# Side-chain chemistry at an antibody interface with a DUF739 family protein

A largely helical surface that mixes charged and hydrophobic side chains poses a problem of compensation. Covering its nonpolar atoms is favourable, but every polar group stripped of water needs a new partner. Here an antibody Fv meets such a site, made of lysines, acids and small nonpolar patches, on a DUF739 family protein from Lachnospiraceae. The structures and binding effects described may be plausible, but all are computed and none is measured.

Target sequence: MSLDFDFSMLRGKIREVCGSEGKFGKKMGWSQATLSAKLNGKVDFKQSEIIHACNILDISYSFVPVYFFTKKVSNSKQGV

Starting Fv: VH: EVQLVESGGGLVQPGGSLRLSCAASGFIVSNAEMHWVRQAPGKGLEWVASIIYVEGRTYYADSVKGRFTISADTSKNTAYLQMNSLRAEDTAVYYCARVIGFYFAYWGQGTLVTVSS VL: DIQMTQSPSSLSASVGDRVTITCRASQRVDEDNDLAWYQQKPGKAPKLLIYSASRLQSGVPSRFSGSRSGTDFTLTISSLQPEDFATYYCQQEHDVGKYTFGQGTKVEIK

Predicted starting complex, target first:
């Protein structure tokens, strides 16, 4: 029962710091399936997971809303 | 600002024990990946141990496994390295470090451990 | 099993020289760019220069750069300065939570 979040900023930070989403998932202690479910918004992040991700990625807690709580732009019109 | 300050180094006889401390500020140790890295005199860097507290996971180099224990005290924001059954080859400067991603982004000043009879 | 071979073990150079240091993994790791470079001066802790193979750490001069070709990672100093005489280390994560450093390259004044 989750809102539809846009993780594109988080994915970019992951690639910058960890080199790949797979490496990030290993640092989080997640299976590939869990990683996919988290980043595709099918399973919510727990508060402890958000904190852990921020510490791995060196994200200031003031930017948690940007990386984890950005809603998807659902209304199409911004082109490709 | 992130700071790491090691303490507890000194002279110890072979077979002895010593506990190193790494006091951290500017971040929460229990949410971090903390490491010890050592450097024998005139030699290169050698990774020793790591703790990922939220995962309940610790890792050790083969050279210290079974003798060294890494831990953290969340109330003091401090990581520790308990070193038992010390050997002459454990003589080194011991650095505490914080890993971000896969990289040792922050280092302490180091503390010297000398194992000699 | 991943081992880091760093070369050369030492070199002598003059101020203004272009310096290249190579770090080679013993086998191809995934296409991840997870290698880092460190500078260390005598009596001091190492300092992170390059992370993710080619990204410059904040506060590091732009004369430092990193690159990758297959299992070869390269640190380049485009114009060596007096403060760059130091020992340089590469580093990678070998297993989850376990880390490996190269043996080091000492850069000395000619």
């Amino acid at each position: 029962m989750s809102l539809d979040f846009d993780f594109s900023m988080l994915r970019g930070k992951i690639r910058e710091v960890c080199g790949s989403e797979g490496k990030f998932g290993k640092k989080m202690g997640w299976s590939q399936a869990t990683l996919s479910a988290k980043l595709n918004g099918k399973v919510d992040f727990k508060q402890s997971e958000i904190i852990h991700a921020c510490n791995i990625l060196d994200i200031s807690y003031s930017f948690v809303p940007v990386y984890f709580f950005t809603k998807k732009v659902s209304n199409s019109k911004q082109g490709v | 600002e992130v700071q790491l300050v090691e303490s507890g180094g000194g002279l110890v006889q072979p077979g002895g024990s010593l506990r190193l401390s790494c006091a951290a500020s500017g971040f929460i140790v229990s949410n971090a990946e903390m490491h010890w890295v050592r450097q024998a005199p005139g030699k290169g860097l050698e990774w020793v141990a790591s703790i990922i507290y939220v995962e309940g996971r610790t890792y050790y180099a083969d050279s210290v496994k079974g003798r060294f224990t890494i831990s953290a005290d969340t109330s003091k924001n401090t990581a520790y390295l308990q070193m038992n059954s010390l050997r002459a080859e454990d003589t080194a400067v011991y650095y505490c470090a914080r890993v971000i991603g896969f990289y040792f982004a922050y280092w302490g000043q180091g503390t010297l451990v000398t194992v000699s009879s | 099993d991943i081992q880091m071979t760093q070369s050369p073990s030492s070199l002598s150079a003059s101020v203004g020289d272009r310096v290249t240091i190579t770090c080679r993994a013993s086998q191809r790791v995934d296409e991840d760019n997870d290698l880092a470079w460190y500078q260390q001066k005598p009596g001091k802790a190492p300092k992170l220069l390059i992370y993710s193979a080619s990204r410059l750490q904040s506060g590091v001069p732009s004369r430092f750069s990193g690159s990758r070709s297959g299992t070869d990672f390269t640190l380049t100093i485009s114009s060596l300065q007096p403060e760059d005489f130091a020992t340089y280390y590469c580093q990678q994560e070998h297993d989850v939570g376990k880390y490996t450093f190269g043996q080091g390259t000492k850069v000395e004044i000619k």

Numbering is sequential along each chain. Antibody residues are labelled VH or VL, and unlabelled residues belong to the target. Each design is built on and compared with the template, the most favourable design up to that point.

## VH Phe102Asp/VL Asp32Asn

VH Phe102, in CDR-H3, lies against Cys18, Lys23 and Lys27, while VL Asp32, in CDR-L1, hydrogen-bonds to Ser20 and touches Lys23. Mutating both leaves the score essentially unchanged, and the template stands. VH Asp102 forms a salt bridge with Lys23, but VL Asp34 loses its own and VL Asn32 only grazes the lysine. The new ion pair may simply offset the lost contacts.

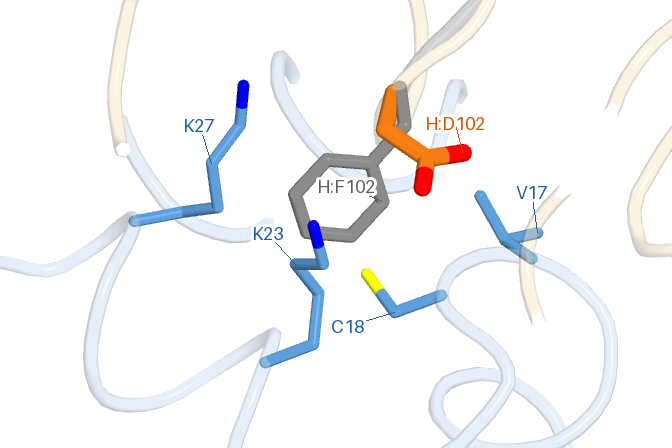
VH Phe102Asp beside Val17, Cys18, Lys23 and Lys27, with the old side chain gray, the new one orange and target residues blue. Only one of the repeated predictions is pictured each time, with dashes for its possible hydrogen bonds; only those that persist from model to model count as bonds in the text.

## VH Val54Ala

VH Val54, in CDR-H2, has no persistent target contact. With alanine, predicted binding is much the same, and the template is kept. The smaller residue also makes no lasting contact, so there is apparently little to lose.

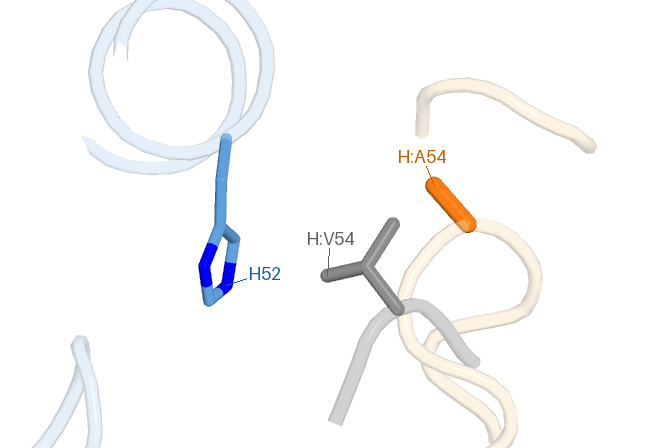
VH Val54Ala near His52.

## VH Ile100Phe/VL Val96Gly

VH Ile100, in CDR-H3, rests against Asp58, and VL Val96, in CDR-L3, does not engage the target. The design is superior by the score and becomes the template. VH Phe100 reaches Val17 as well as Asp58, while VL Gly96 remains out of contact. Covering the valine with a ring is a plausible benefit, although the two mutations are not separated.

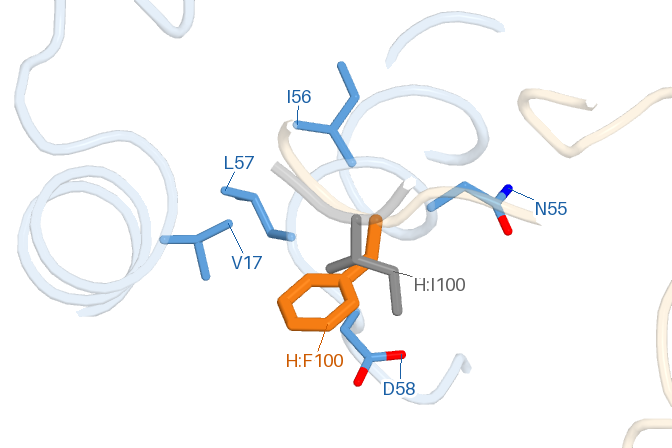
VH Ile100Phe with Val17, Asn55, Ile56, Leu57 and Asp58.

## VL Asp34Asn/Arg55Ile

VL Asp34, in CDR-L1, pairs with Lys23, and VL Arg55, in CDR-L2, lies along Glu16 and hydrogen-bonds to its backbone. The double mutant is predicted to bind worse and is set aside. VL Asn34 only brushes Cys18, Gly19 and Lys23, and VL Ile55 touches Glu16 without a hydrogen bond. VL Asp32 takes over the salt bridge, so the cost may lie in the missing hydrogen bond or in a lost contact between VH Tyr103 and Val17.

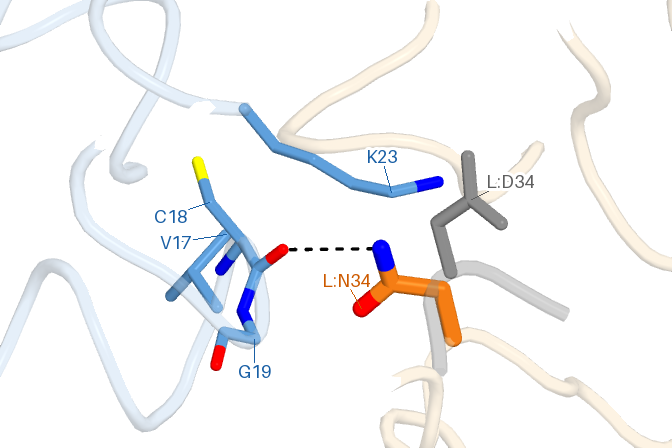
VL Asp34Asn with Val17, Cys18, Gly19 and Lys23.

## VH Ile52Val/VL Ser52Asn

VH Ile52, in CDR-H2, contacts His52, while VL Ser52, in CDR-L2, hydrogen-bonds to the Glu16 backbone. By the score this pair is inferior, and it is dropped. VH Val52 keeps the histidine contact, but VL Asn52 merely skims Val17, Cys18 and Gly19. The longer amide probably cannot reproduce the geometry of the serine's bond.

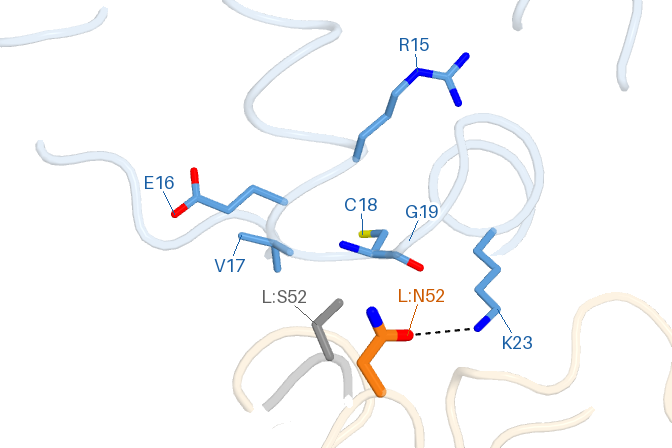
VL Ser52Asn with Arg15 through Gly19, and Lys23.

## VH Asn31His

VH Asn31, in CDR-H1, touches Ile51, hydrogen-bonds to Tyr61 and makes a backbone hydrogen bond to Asn55. Histidine is predicted to bind better and enters the template. It preserves all these interactions and also settles against Tyr61. The imidazole seems to suit the site by adding a flat contact surface while remaining able to hydrogen-bond.

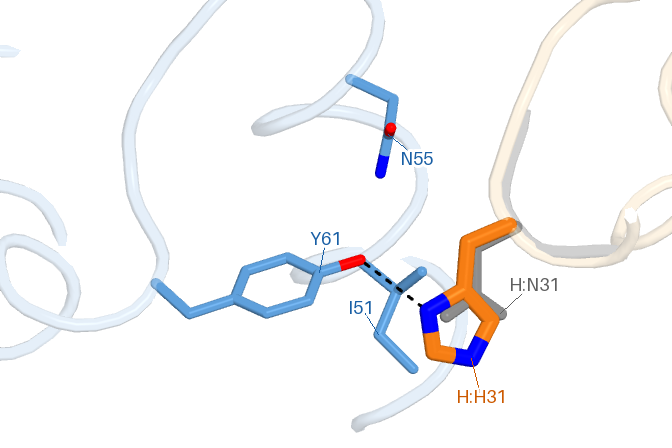
VH Asn31His with Ile51, Asn55 and Tyr61.

## VH Glu55Met

VH Glu55, in CDR-H2, both touches His52 and hydrogen-bonds to it. Methionine scores on a par with the template and is not adopted. It keeps the contact without the bond, VH Val54 meets Ser48 and Ile51, and a backbone bond to Asn55 passes from VH His31 to VH Val99. These exchanges appear to balance.

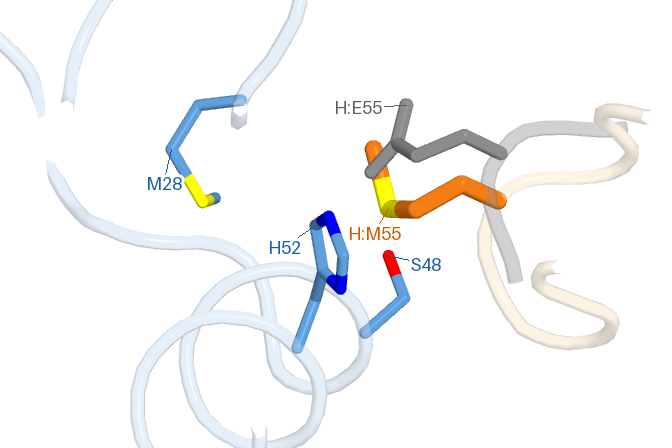
VH Glu55Met with Met28, Ser48 and His52.

## VH Gly101Arg/VL Asp34Thr

The backbone of VH Gly101, in CDR-H3, hydrogen-bonds to Lys27 and to the Ile56 backbone, and VL Asp34 pairs with Lys23. Predicted binding is worse with both replaced, so neither mutation is retained. VH Arg101 gains a salt bridge with Asp58 but loses the Lys27 bond and approaches the like charge of Lys13. VL Thr34 scarcely reaches Lys23. The Fv shifts, breaking the bond from VH His31 to Asn55 and parting VH Phe100 from Val17, which suggests that arginine is hard to accommodate.

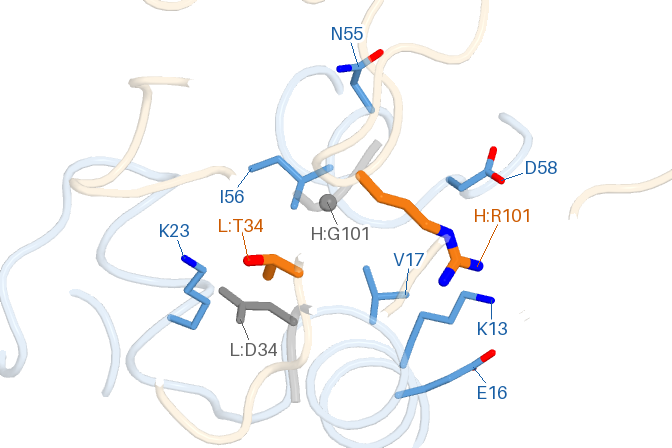
VH Gly101Arg/VL Asp34Thr with Lys13, Glu16, Val17, Lys23, Asn55, Ile56 and Asp58.

## VH Val54Ile/VH Phe102Arg/VL Asp34Pro

In this template VH Val54 touches His52, VH Phe102 covers Cys18 and both lysines, and VL Asp34 pairs with Lys23. The triple mutant is far inferior by the score and is discarded. The model cannot place it reliably, so no contacts can be read. A positive charge beside two lysines, combined with the loss of an acid, is a likely difficulty, and proline may also distort CDR-L1.

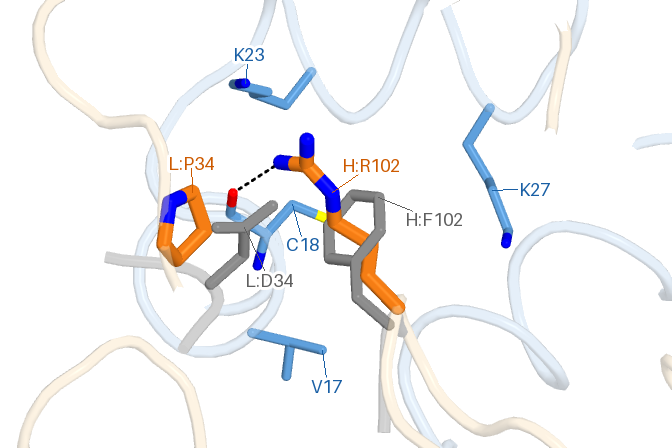
VH Phe102Arg/VL Asp34Pro with Val17, Cys18, Lys23 and Lys27.

## VH Arg98Val

VH Arg98, at the base of CDR-H3, hydrogen-bonds to Asn55. The valine design is predicted to bind far worse, leaving the template in place. VH Val98 makes no lasting contact, and the bonds from VH His31 to Asn55 and from VH Glu55 to His52 also disappear. New Asn55 contacts from VH Phe100 and VH Gly101 evidently do not compensate. The arginine may help organise the surrounding loops.

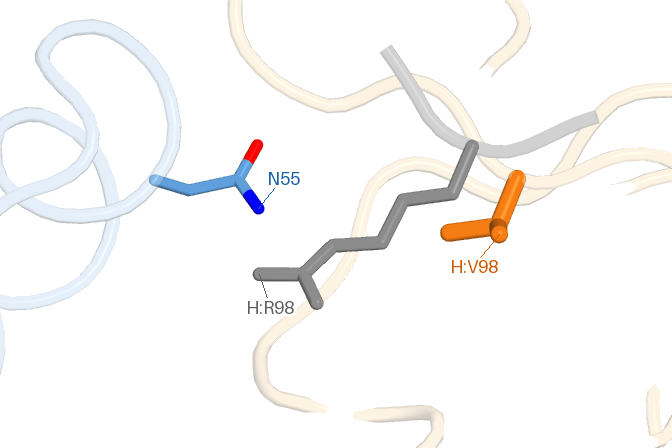
VH Arg98Val near Asn55.

## VH Val54Ala/Gly101Arg

VH Val54 contacts His52, and VH Gly101 bonds to Lys27 and Ile56. Their joint mutation proves inferior by the score and is not kept. VH Ala54 touches Ile51 instead, while VH Arg101 meets Val17 and Asp58, sits near Lys13 and makes neither backbone bond. Since the alanine alone was neutral in an earlier template, arginine is the likelier cause.

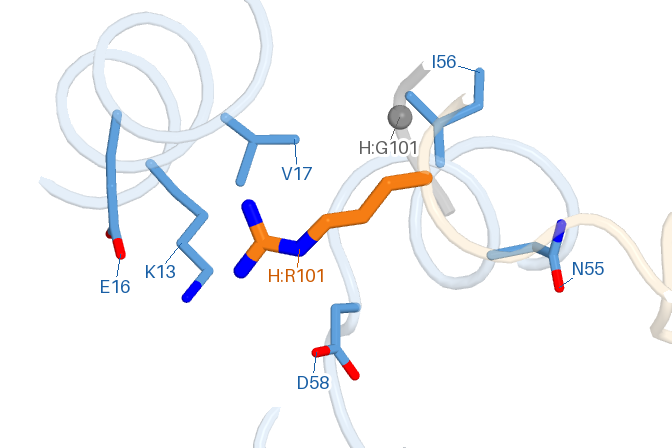
VH Gly101Arg with Lys13, Glu16, Val17, Asn55, Ile56 and Asp58.

## VL Gly97Asn

VL Gly97, in CDR-L3, forms no regular contact with the target. Asparagine makes no appreciable difference to the score, and glycine stays. The amide only grazes Lys27, presumably too lightly to matter.

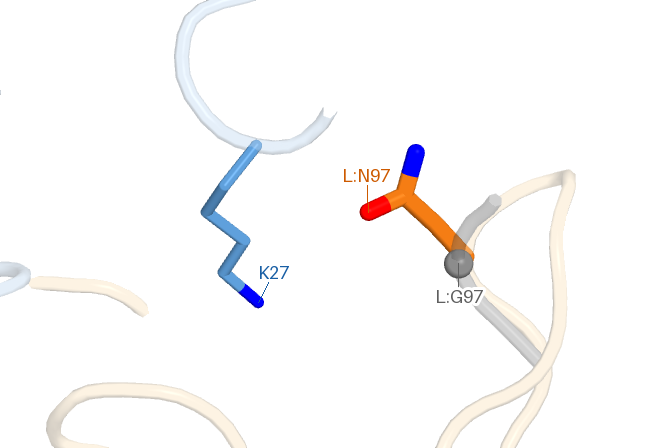
VL Gly97Asn near Lys27.

## VH Ala32Leu/VH Phe102Trp/VL Asp34Asn

VH Ala32, in CDR-H1, lightly touches Asn55, VH Phe102 covers Cys18 and the lysines, and VL Asp34 pairs with Lys23. Far worse binding is predicted for this combination, which is rejected. VH Leu32 and VH Trp102 keep their predecessors' partners, but VL Asn34 disengages. The Fv moves, and VH His31 loses Tyr61 and its bond to Asn55. Added bulk at either VH position could explain the displacement.

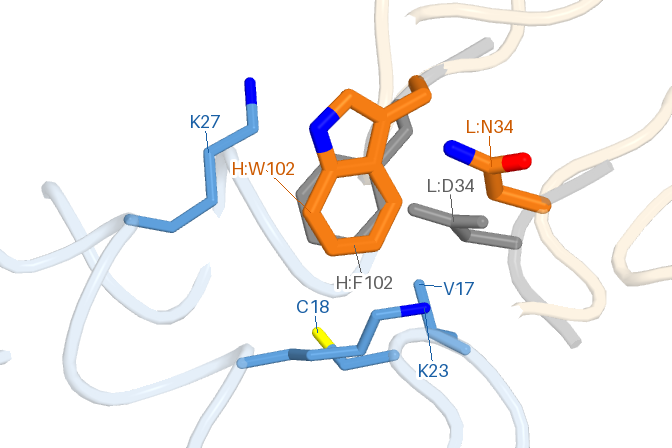
VH Phe102Trp/VL Asp34Asn with Val17, Cys18, Lys23 and Lys27.

## VH Gly101Arg/VL Glu31Thr/VL Arg55Tyr

VH Gly101 bonds to Lys27 and Ile56, VL Glu31 in CDR-L1 hydrogen-bonds to Ser20, and VL Arg55 lies along Glu16. The design scores as inferior to the template, which is retained. Both new VL residues lose touch with the target. VH Arg101 again lacks the glycine's bonds and nears Lys13, meeting Val17 as VH Phe100 leaves it. This recurring pattern implicates arginine, though the VL losses may contribute.

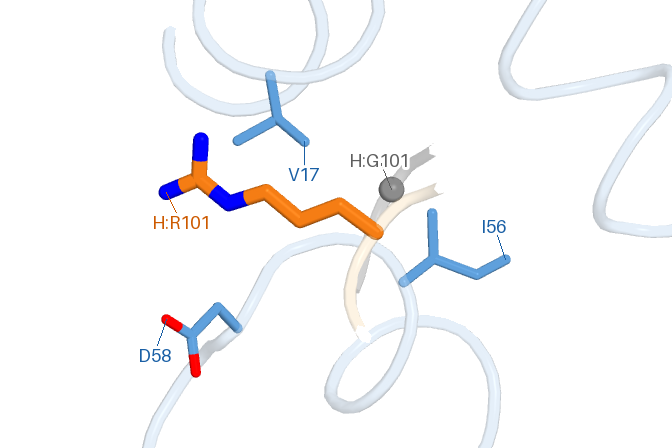
VH Gly101Arg with Val17, Ile56 and Asp58.

## VH Val99Leu/VL Asp34Thr

VH Val99, in CDR-H3, is in marginal contact with Lys27 and Asn55, and VL Asp34 forms its salt bridge with Lys23. Together the mutations are predicted to bind worse and are left behind. VH Leu99 is just as marginal, VL Thr34 touches Lys23 without pairing with it, and VH Gly101 loses its bond to Lys27. Both lysines thus give up a polar partner, a plausible source of the penalty.

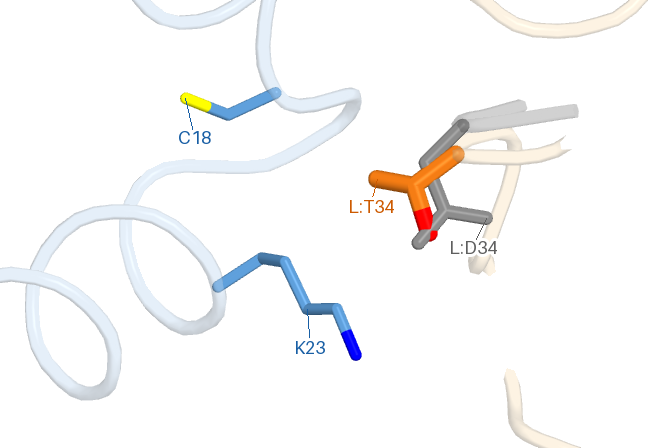
VL Asp34Thr with Cys18 and Lys23.

## VH Arg57Lys/VL Asp34Thr/VL Glu93Asp

VH Arg57, in CDR-H2, brushes Gly29, while VL Asp34 and the CDR-L3 residue VL Glu93 both pair with Lys23. This design is superior by the score, and all three mutations join the template. VH Lys57 is clear of the target. VL Thr34 contacts Cys18 and hydrogen-bonds to Lys23, which now pairs with VL Asp93 and VL Asp32. Threonine appeared in two inferior designs, so its value probably depends on context, here a lysine that keeps two acidic partners. No single mutation can be credited.

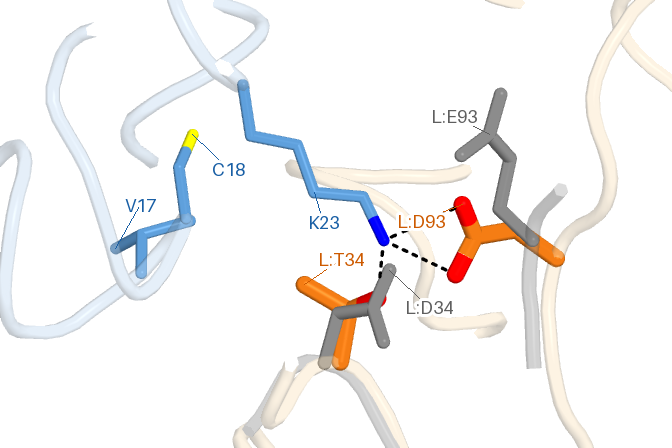
VL Asp34Thr/Glu93Asp with Val17, Cys18 and Lys23.

## VH Tyr103Lys

VH Tyr103, in CDR-H3, lies against Val17 and hydrogen-bonds to its backbone. With lysine the design is predicted to bind far worse, so tyrosine remains. VH Lys103 finds no stable partner, and the losses spread: VH Phe100 leaves Val17, VH Gly101 loses its Lys27 bond and VL Thr34 leaves Cys18. The tyrosine likely braces this part of the interface.

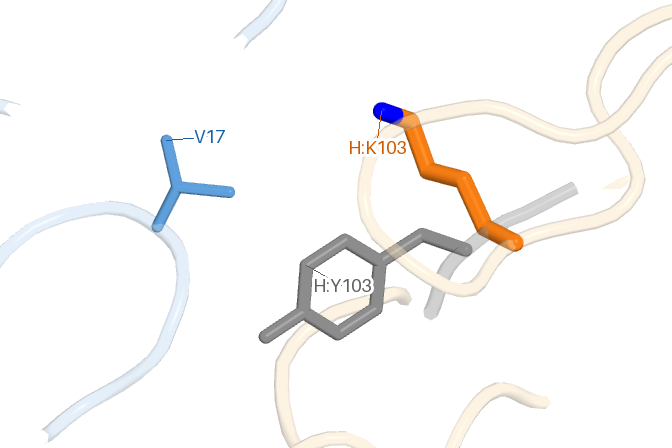
VH Tyr103Lys near Val17.

## VH Phe100Trp

VH Phe100 spans Val17 and Asp58. Tryptophan is inferior by the score and is not carried forward. It touches the same residues, so the contacts do not explain the difference.

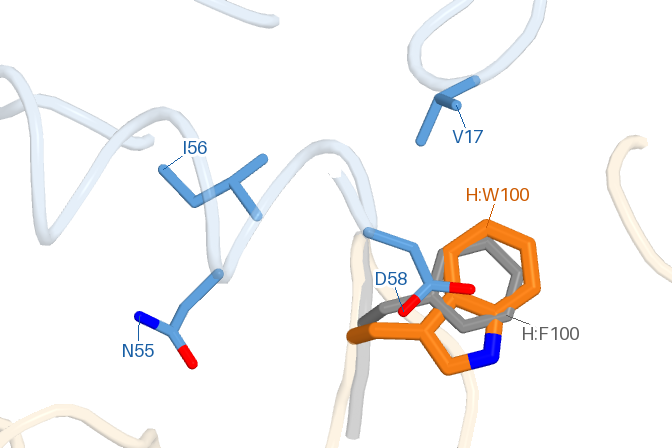
VH Phe100Trp with Val17, Asn55, Ile56 and Asp58.

## The resulting Fv and the requirements of the site

The best design carries VH Asn31His/Arg57Lys/Ile100Phe and VL Asp34Thr/Glu93Asp/Val96Gly. Its interface is modelled with confidence, and it is predicted to bind far better than the starting Fv.

Final Fv: VH: EVQLVESGGGLVQPGGSLRLSCAASGFIVSHAEMHWVRQAPGKGLEWVASIIYVEGKTYYADSVKGRFTISADTSKNTAYLQMNSLRAEDTAVYYCARVFGFYFAYWGQGTLVTVSS VL: DIQMTQSPSSLSASVGDRVTITCRASQRVDEDNTLAWYQQKPGKAPKLLIYSASRLQSGVPSRFSGSRSGTDFTLTISSLQPEDFATYYCQQDHDGGKYTFGQGTKVEIK

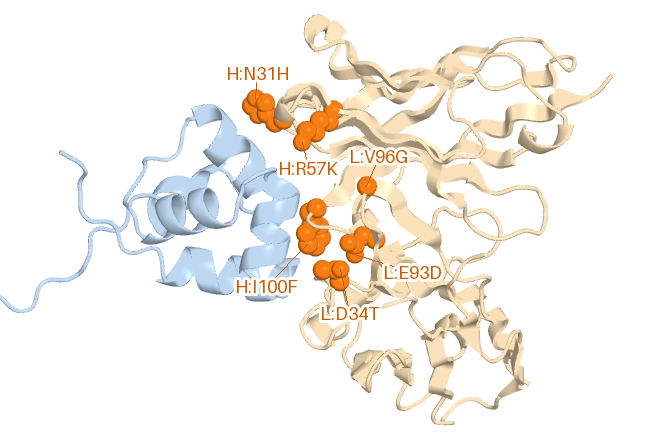
The final complex, with the target pale blue, the Fv pale orange and side chains that differ from the start as orange spheres.

The predictions favour an aromatic CDR-H3, with tyrosine at VH 103 and phenylalanine at VH 100 covering Val17, and VH Phe102 over Cys18 and the lysines. Glycine at VH 101 appears to let the backbone reach Lys27 and Ile56. On the neighbouring helix, they favour VH Arg98 bonded to Asn55 and VH His31 against Ile51 and Tyr61.

The lysines are best served in these models by acids and hydroxyls: VL Asp32, Asp93 and Thr34 around Lys23, and VH Glu33 and VL Tyr99 at Lys27. Glu16 is held by VL Tyr51, Ser52 and Arg55. VH 54, VH 55 and VL 97 tolerate the single mutations tried.

The predictions disfavour shortening VH Arg98, enlarging VH Phe100 to tryptophan and putting lysine at VH 103. On the less direct evidence of combined mutations, they also argue against arginine at VH 101 or 102, extra bulk at VH 32 or 102, and loss of the hydrogen bonds to the Glu16 backbone.